# Mutating a nanobody against a DUF4131 domain

## Sequences and site

Target, a DUF4131 domain-containing protein from Thermodesulfobacteriales: MKKLSLSILFLVLAAGAFWYMKHHGHKAYTVEEVLSQASALNGQRVCVRGTVRKPFSALVAGYFRLEGASGTSLHVITNGAVPQPETKTTVCGTFREAYRLGALSLPVIIVP

Starting nanobody (VHH): EVQLVESGGGLVQAGGSLRLSCVASGISFGIQYGAWYRQPPGNERDWVATISPSSTDYADSVKGRFTVSRDNAKNTLYLQMNSLEPEDTATYYCWDYQRDIWGQGTLVTVSS

Predicted structure:
Amino acid sequence: MKKLSLSILFLVLAAGAFWYMKHHGHKAYTVEEVLSQASALNGQRVCVRGTVRKPFSALVAGYFRLEGASGTSLHVITNGAVPQPETKTTVCGTFREAYRLGALSLPVIIVP
Amino acid sequence: EVQLVESGGGLVQAGGSLRLSCVASGISFGIQYGAWYRQPPGNERDWVATISPSSTDYADSVKGRFTVSRDNAKNTLYLQMNSLEPEDTATYYCWDYQRDIWGQGTLVTVSS
């Protein structure tokens, strides 16, 4: 064997790119990092890791807090699906630094 | 464990002033997203004021008389209450809604 087919080479490169993107392609913030950069990240898509607290799911809406190591949180609004409580997860969506929810102004991630 | 402790309540005559404090123990970053609520005797808990890094907001019934503020170095939220009326009689609670922690409340009684 002295020759690799182009198909095999493409499969190897595609698998490598997929592995790289799966493990290195997303910039995952901590909750604290997002909050410290709230103005710069406002309106942008972010991925954030934390611990799920008090998930609540209704017919067309879901909510949970994503808690960081310091105990502070981001508020996550979904279309209904929520992760299991007390689990560590990464959430991706649009960050808003001052989303109005009733009387409160909160930092939210909106998951499409 | 993080706890919130309100203080500064008491008996005051109508037209008087009080300043409530809400001290967070077990943190060093302060209360960035906080709120004050009150529960008049025999009634539901009502929103009073909200503070975030970018804004403050007030219930119409207290606007112009109450001011919410914070001192991050002391991990403390304040509620300055001026021109008090008998209708302001209530137990006042602070809420750190990023950590989802409530204080146990401080009683304010306004006599005519």

The target site combined helical residues around L35, strands bearing R65, T72 to H75, R100 and L104 to L106, and loop residues including K54, E97, A98 and P107. All structures and binding effects were computed, not measured. Numbering is sequential along each chain, not by an antibody scheme. Each step mutated the best design so far, called the parent.

## Along the target's strands

Step 1 changed S to R at position 52, in CDR2, and its predicted effect on binding was strongly detrimental. The serine had only grazed target S105, and the variant could not be placed reliably. A long, charged side chain may have fitted poorly here.

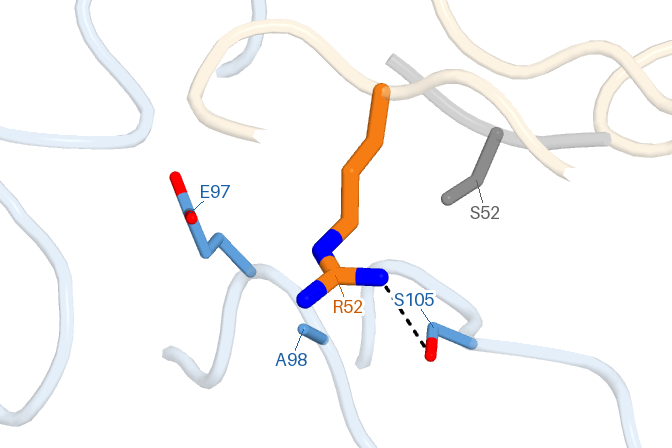
S to R at position 52 near target E97, A98 and S105, with the old side chain gray, the new one orange and the target blue. Throughout, dashed lines are the polar contacts of just the one model drawn; the text goes by what most predictions agree on, which may be fewer bonds.

Step 2 tested Y to D at position 97, in CDR3, and the computed verdict was beneficial. The tyrosine had lain against target L104, S105 and L106. The aspartate kept touching L106, formed a salt bridge with target R65 and hydrogen-bonded to target H75. Charge pairing probably outweighed the lost aromatic packing, and this variant became the parent.

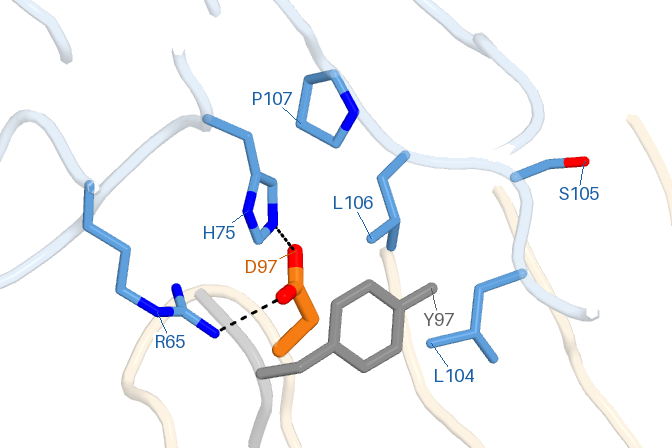
Y to D at position 97, with target R65, H75 and L104 to P107.

## The L35 patch and the A98 edge

Step 3 combined Q to L at position 32, Y to W at 33 and D to E at 57, which improved predicted binding. In CDR1, the tryptophan kept the tyrosine's contacts with target L106, P107 and the E97 backbone, and also reached target L35 and A38. The leucine brushed L35, while binder E57 preserved a salt bridge to target R100. Wider hydrophobic coverage was a plausible cause, though no mutation was isolated. All three were carried forward.

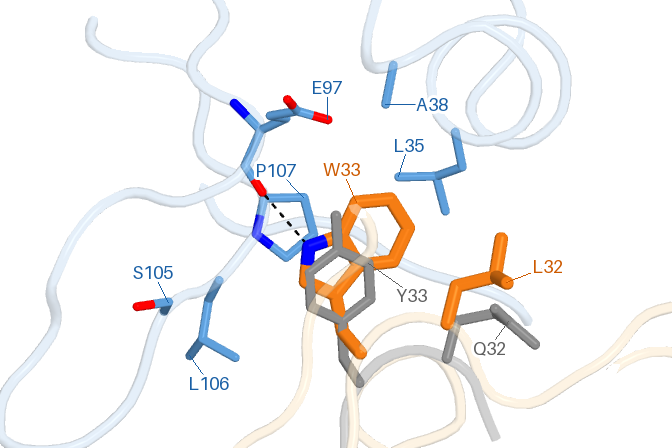
Y to W at position 33 and Q to L at 32, with target L35, A38, L106 and P107.

Step 4 placed S to T at position 28, W to Y at 33 and S to W at 52 in the parent, leaving predicted binding about where it was. The new W52 rested on target E97, A98 and S105, but binder Y33 no longer reached target L35 or A38, and T28 made no stable contact. Gains and losses may have cancelled. The parent was retained.

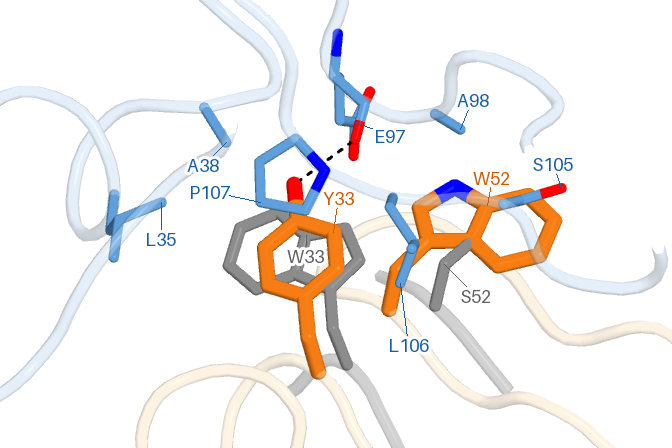
W to Y at position 33 and S to W at 52, with target L35, A38, E97, A98 and S105.

In step 5, the predicted effect of L to S at position 32, S to D at 52 and R to F at 99 was highly unfavorable. No dependable binding geometry emerged. The mutations removed a nonpolar group beside target L35, put an acid near target E97 and replaced the arginine lying on target T72. Any of these could have been responsible.

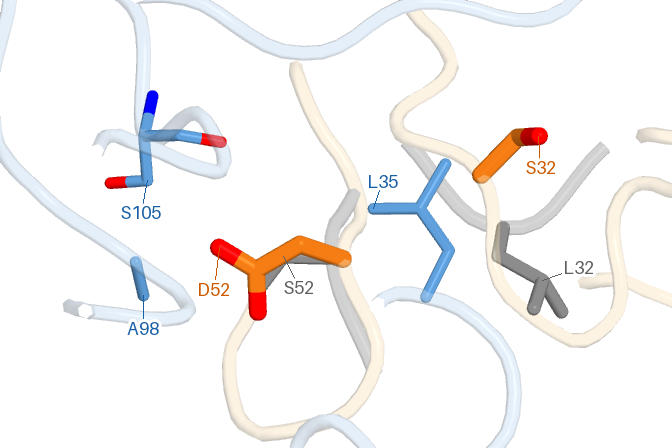
S to D at position 52 and L to S at 32, overlaid on the parent's pose near target L35, A98 and S105.

Step 6 tested S to W at position 52 alone, and the computed verdict was sharply negative. The serine's light contact with target A98 and S105 gave way to an uncertain pose. Since the same tryptophan had been accommodated in step 4, its fit apparently depended on other binder residues.

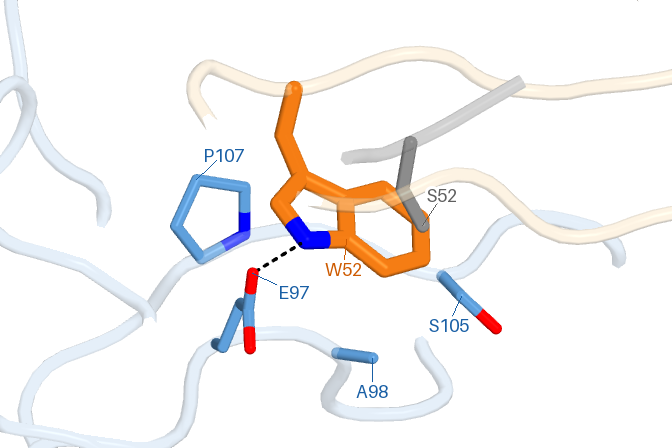
S to W at position 52, with target E97, A98, S105 and P107.

## CDR3 and its surroundings

Step 7 introduced Q to Y at position 98, which greatly worsened predicted binding. The glutamine had hydrogen-bonded through its backbone to target S73, and the variant had no reliable pose. A rigid ring may have disturbed this close approach to the strand.

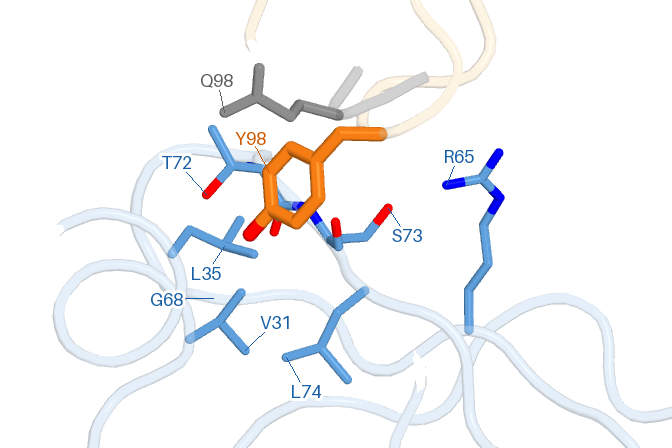
Q to Y at position 98, overlaid on the parent's pose near target L35, R65, T72 and S73.

Step 8 made S to T at position 52, E to D at 57 and D to P at 97, shifting predicted binding far in the unfavorable direction. Binder T52 touched target A98, and D57 still paired with target R100. Proline, however, could not form the salt bridge to target R65, and binder D100 lost its own bridge to that arginine. This was the likeliest cause, although it was not isolated.

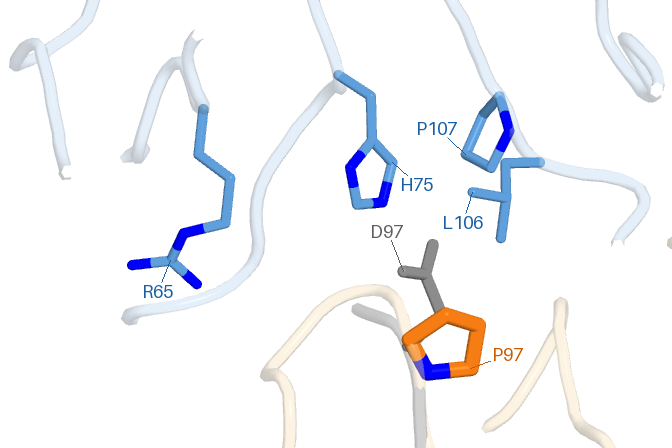
D to P at position 97, with target R65, H75, L106 and P107.

In step 9, the modelled effect of A to S at position 35 was detrimental. Both side chains only skimmed target L104, but binder W47 shifted from target A103 to L104, and binder W95 lost target L106. A hydroxyl may have suited this nonpolar region poorly.

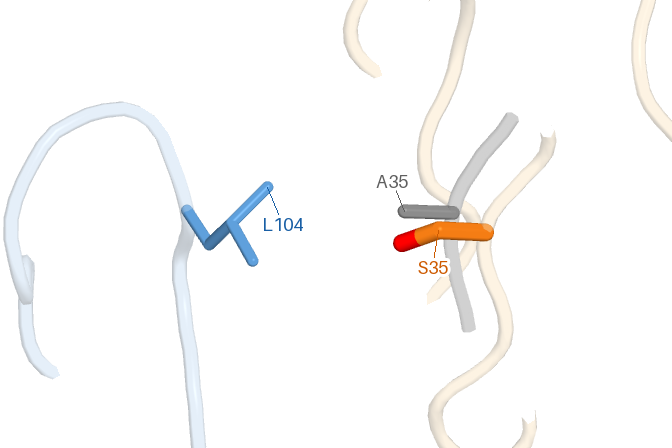
A to S at position 35, beside target L104.

Step 10 tested R to N at position 99, and the predicted result was much worse. The arginine had merely leaned on target T72, yet its replacement left the pose unresolved. That contact alone did not explain so large a loss.

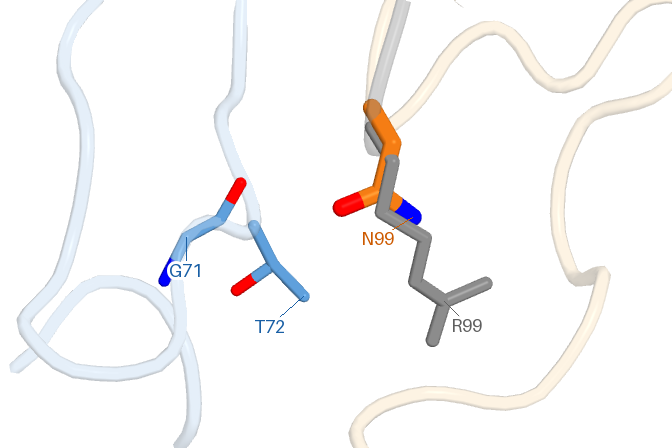
R to N at position 99, overlaid on the parent's pose near target G71 and T72.

Step 11 combined S to M at position 54, E to D at 57 and D to L at 100, which severely weakened predicted binding. No trustworthy pose remained. Binder S54 had been peripheral and aspartate had previously been accommodated at 57, whereas binder D100 had bridged target K54 and R65. Removing that charge was therefore the main suspect.

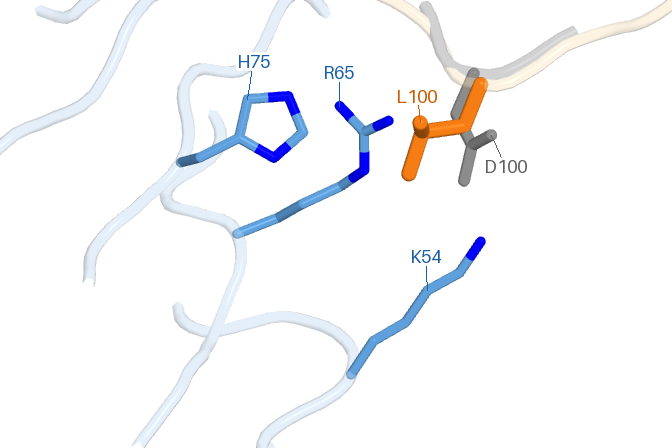
D to L at position 100, overlaid on the parent's pose near target K54, R65 and H75.

Step 12 reverted D to Y at position 97 and moved predicted binding steeply downward. The complex could not be modelled with confidence. Tyrosine had fitted in the starting design but could not supply the salt bridge to target R65, so the result supported the preference seen in step 2.

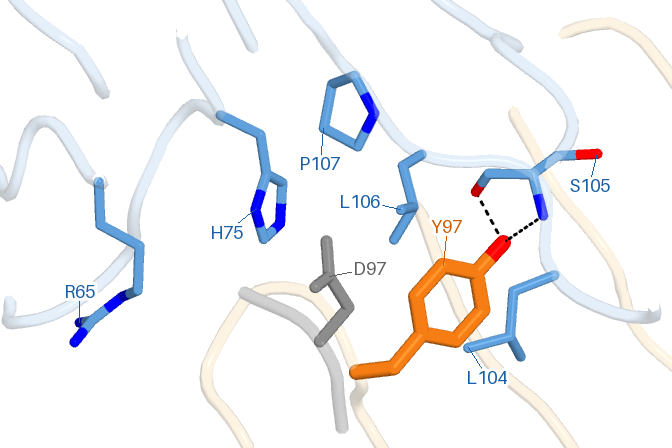
D to Y at position 97, with target R65, H75 and L104 to P107.

In step 13, the predicted effect of W to S at position 33, D to G at 97 and R to H at 99 was very damaging. The pose was again uncertain. The variant lacked both the ring spanning target L35 to P107 and an acid facing target R65, but the individual costs could not be separated.

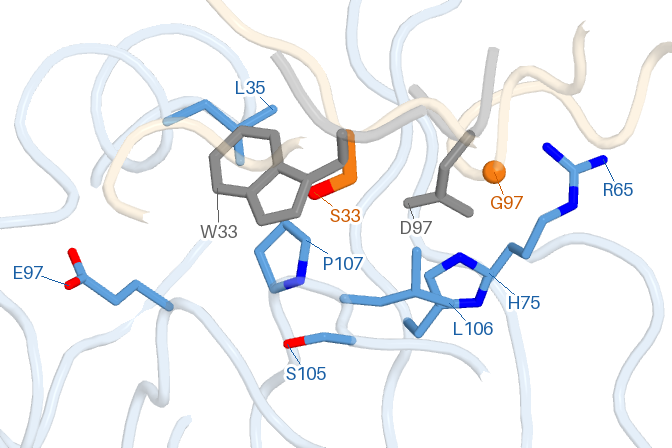
W to S at position 33 and D to G at 97, with target L35, R65, H75, L106 and P107.

## CDR1 and the neighboring loops

Step 14 tested L to I at position 32, E to D at 57 and Q to G at 98, and the computed verdict was unfavorable. Isoleucine still grazed target L35, and glycine kept the backbone bonds to target S73. The shorter acid at 57 lost target R100, however, and binder D100 lost its bridge to target R65. These losses may have outweighed new packing by binder F29.

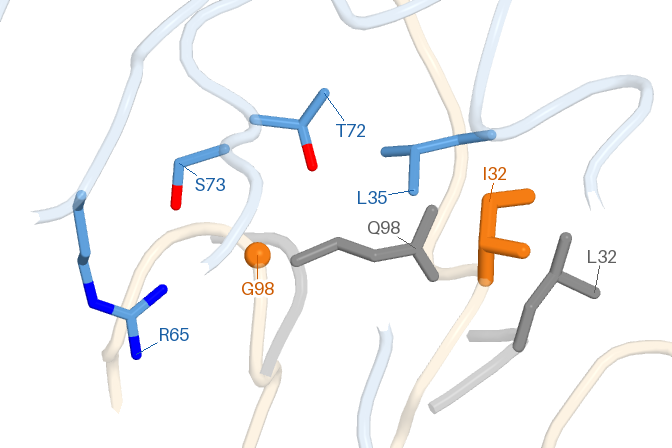
Q to G at position 98 and L to I at 32, with target L35, R65, T72 and S73.

Step 15 introduced L to V at position 32, P to V at 53 and S to D at 54, which drastically reduced predicted binding. The original residues had touched the target only lightly, yet the variant found no convincing pose. Losing proline's rigidity or placing an acid beside target E97 might have contributed.

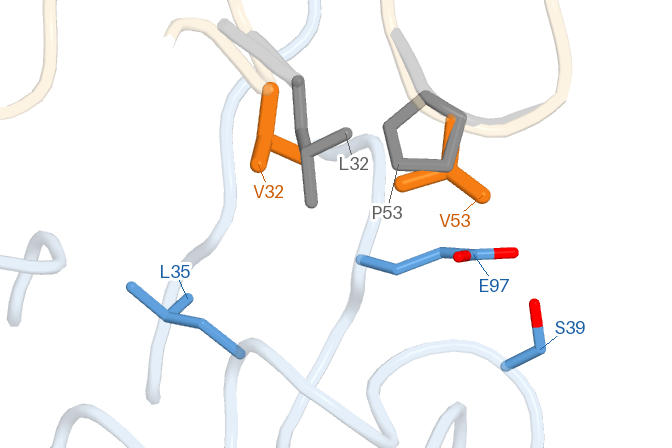
L to V at position 32 and P to V at 53, overlaid on the parent's pose near target L35, S39 and E97.

Step 16 placed S to T at position 28, G to P at 30 and S to W at 52 in the parent, shifting predicted binding favorably. Binder W52 covered target E97, A98 and S105, which serine had at most brushed. Binder T28 grazed target S70, while binder F29 and L32 settled against target L35. P30 made no lasting contact but may have stiffened CDR1. Because W52 alone had fared badly, the gain belonged to the combination, which became the parent.

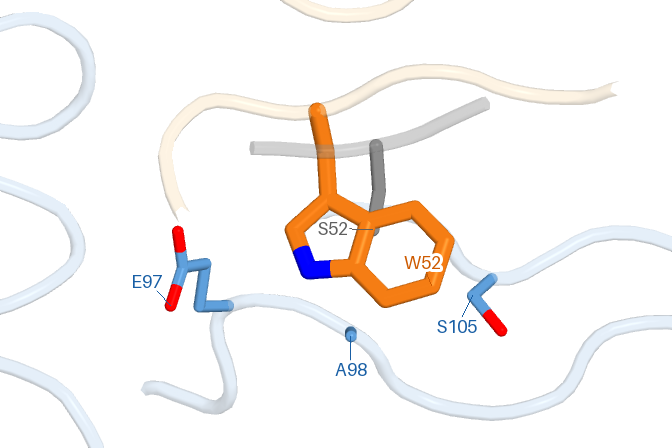
S to W at position 52, with target E97, A98 and S105.

In step 17, the predicted effect of L to Y at position 32, W to Y at 33 and Q to N at 98 was detrimental. Binder Y32 added a contact with target S36, but Y33 lost target A38. The shorter N98 kept the backbone bonds to target S73 while losing glutamine's contacts with target L35 and T72. Reduced reach at 33 and 98 probably contributed, and the parent was retained.

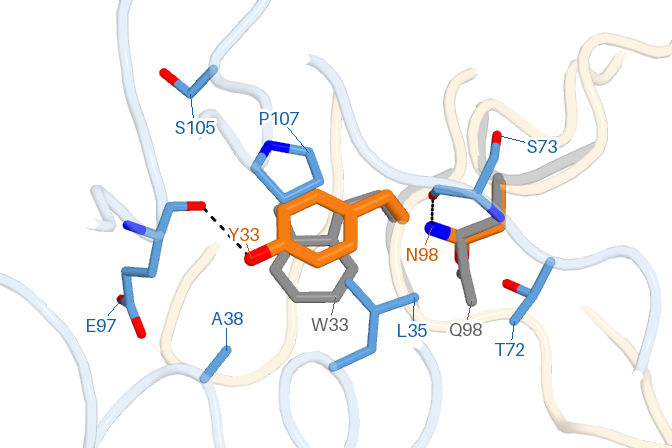
W to Y at position 33 and Q to N at 98, with target L35, A38, T72 and S73.

## The interface as a whole

The best design carried the mutations from steps 2, 3 and 16. It was predicted to bind far better than the starting nanobody, with a confidently modelled interface.

Final sequence: EVQLVESGGGLVQAGGSLRLSCVASGITFPILWGAWYRQPPGNERDWVATIWPSSTEYADSVKGRFTVSRDNAKNTLYLQMNSLEPEDTATYYCWDDQRDIWGQGTLVTVSS

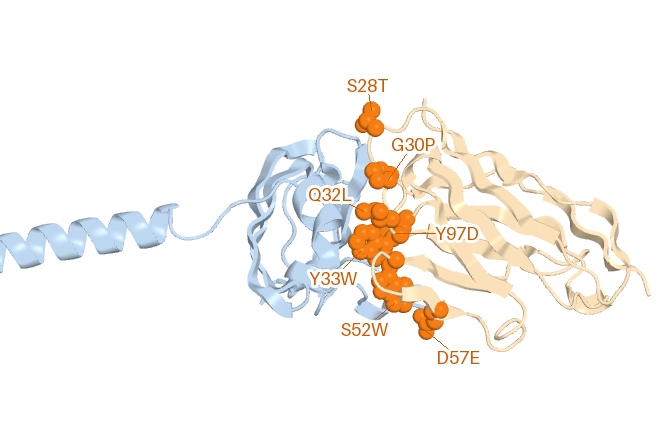
The final complex, with the target pale blue, the binder pale orange and side chains that differ from the start as orange spheres.

The predictions favored acids facing the target's basic residues: binder D97 at R65 and H75, D100 at K54 and R65, and E57 at R100. They also favored broad hydrophobic coverage, with binder F29, L32 and W33 around target L35, W33 extending to target L106 and P107, and W47 and W95 on target L104. Binder Q98 suited the target strand at T72 and S73. Tryptophan at binder position 52 was part of a gain only alongside T28, P30 and W33.

The predictions argued against removing the acid at binder position 97, an aromatic ring at 98, replacing R99, serine at 35 and charged residues at 52. Variants with a smaller residue at 33 or no acid at 100 also brought no gain, although those mutations were tested only in combination.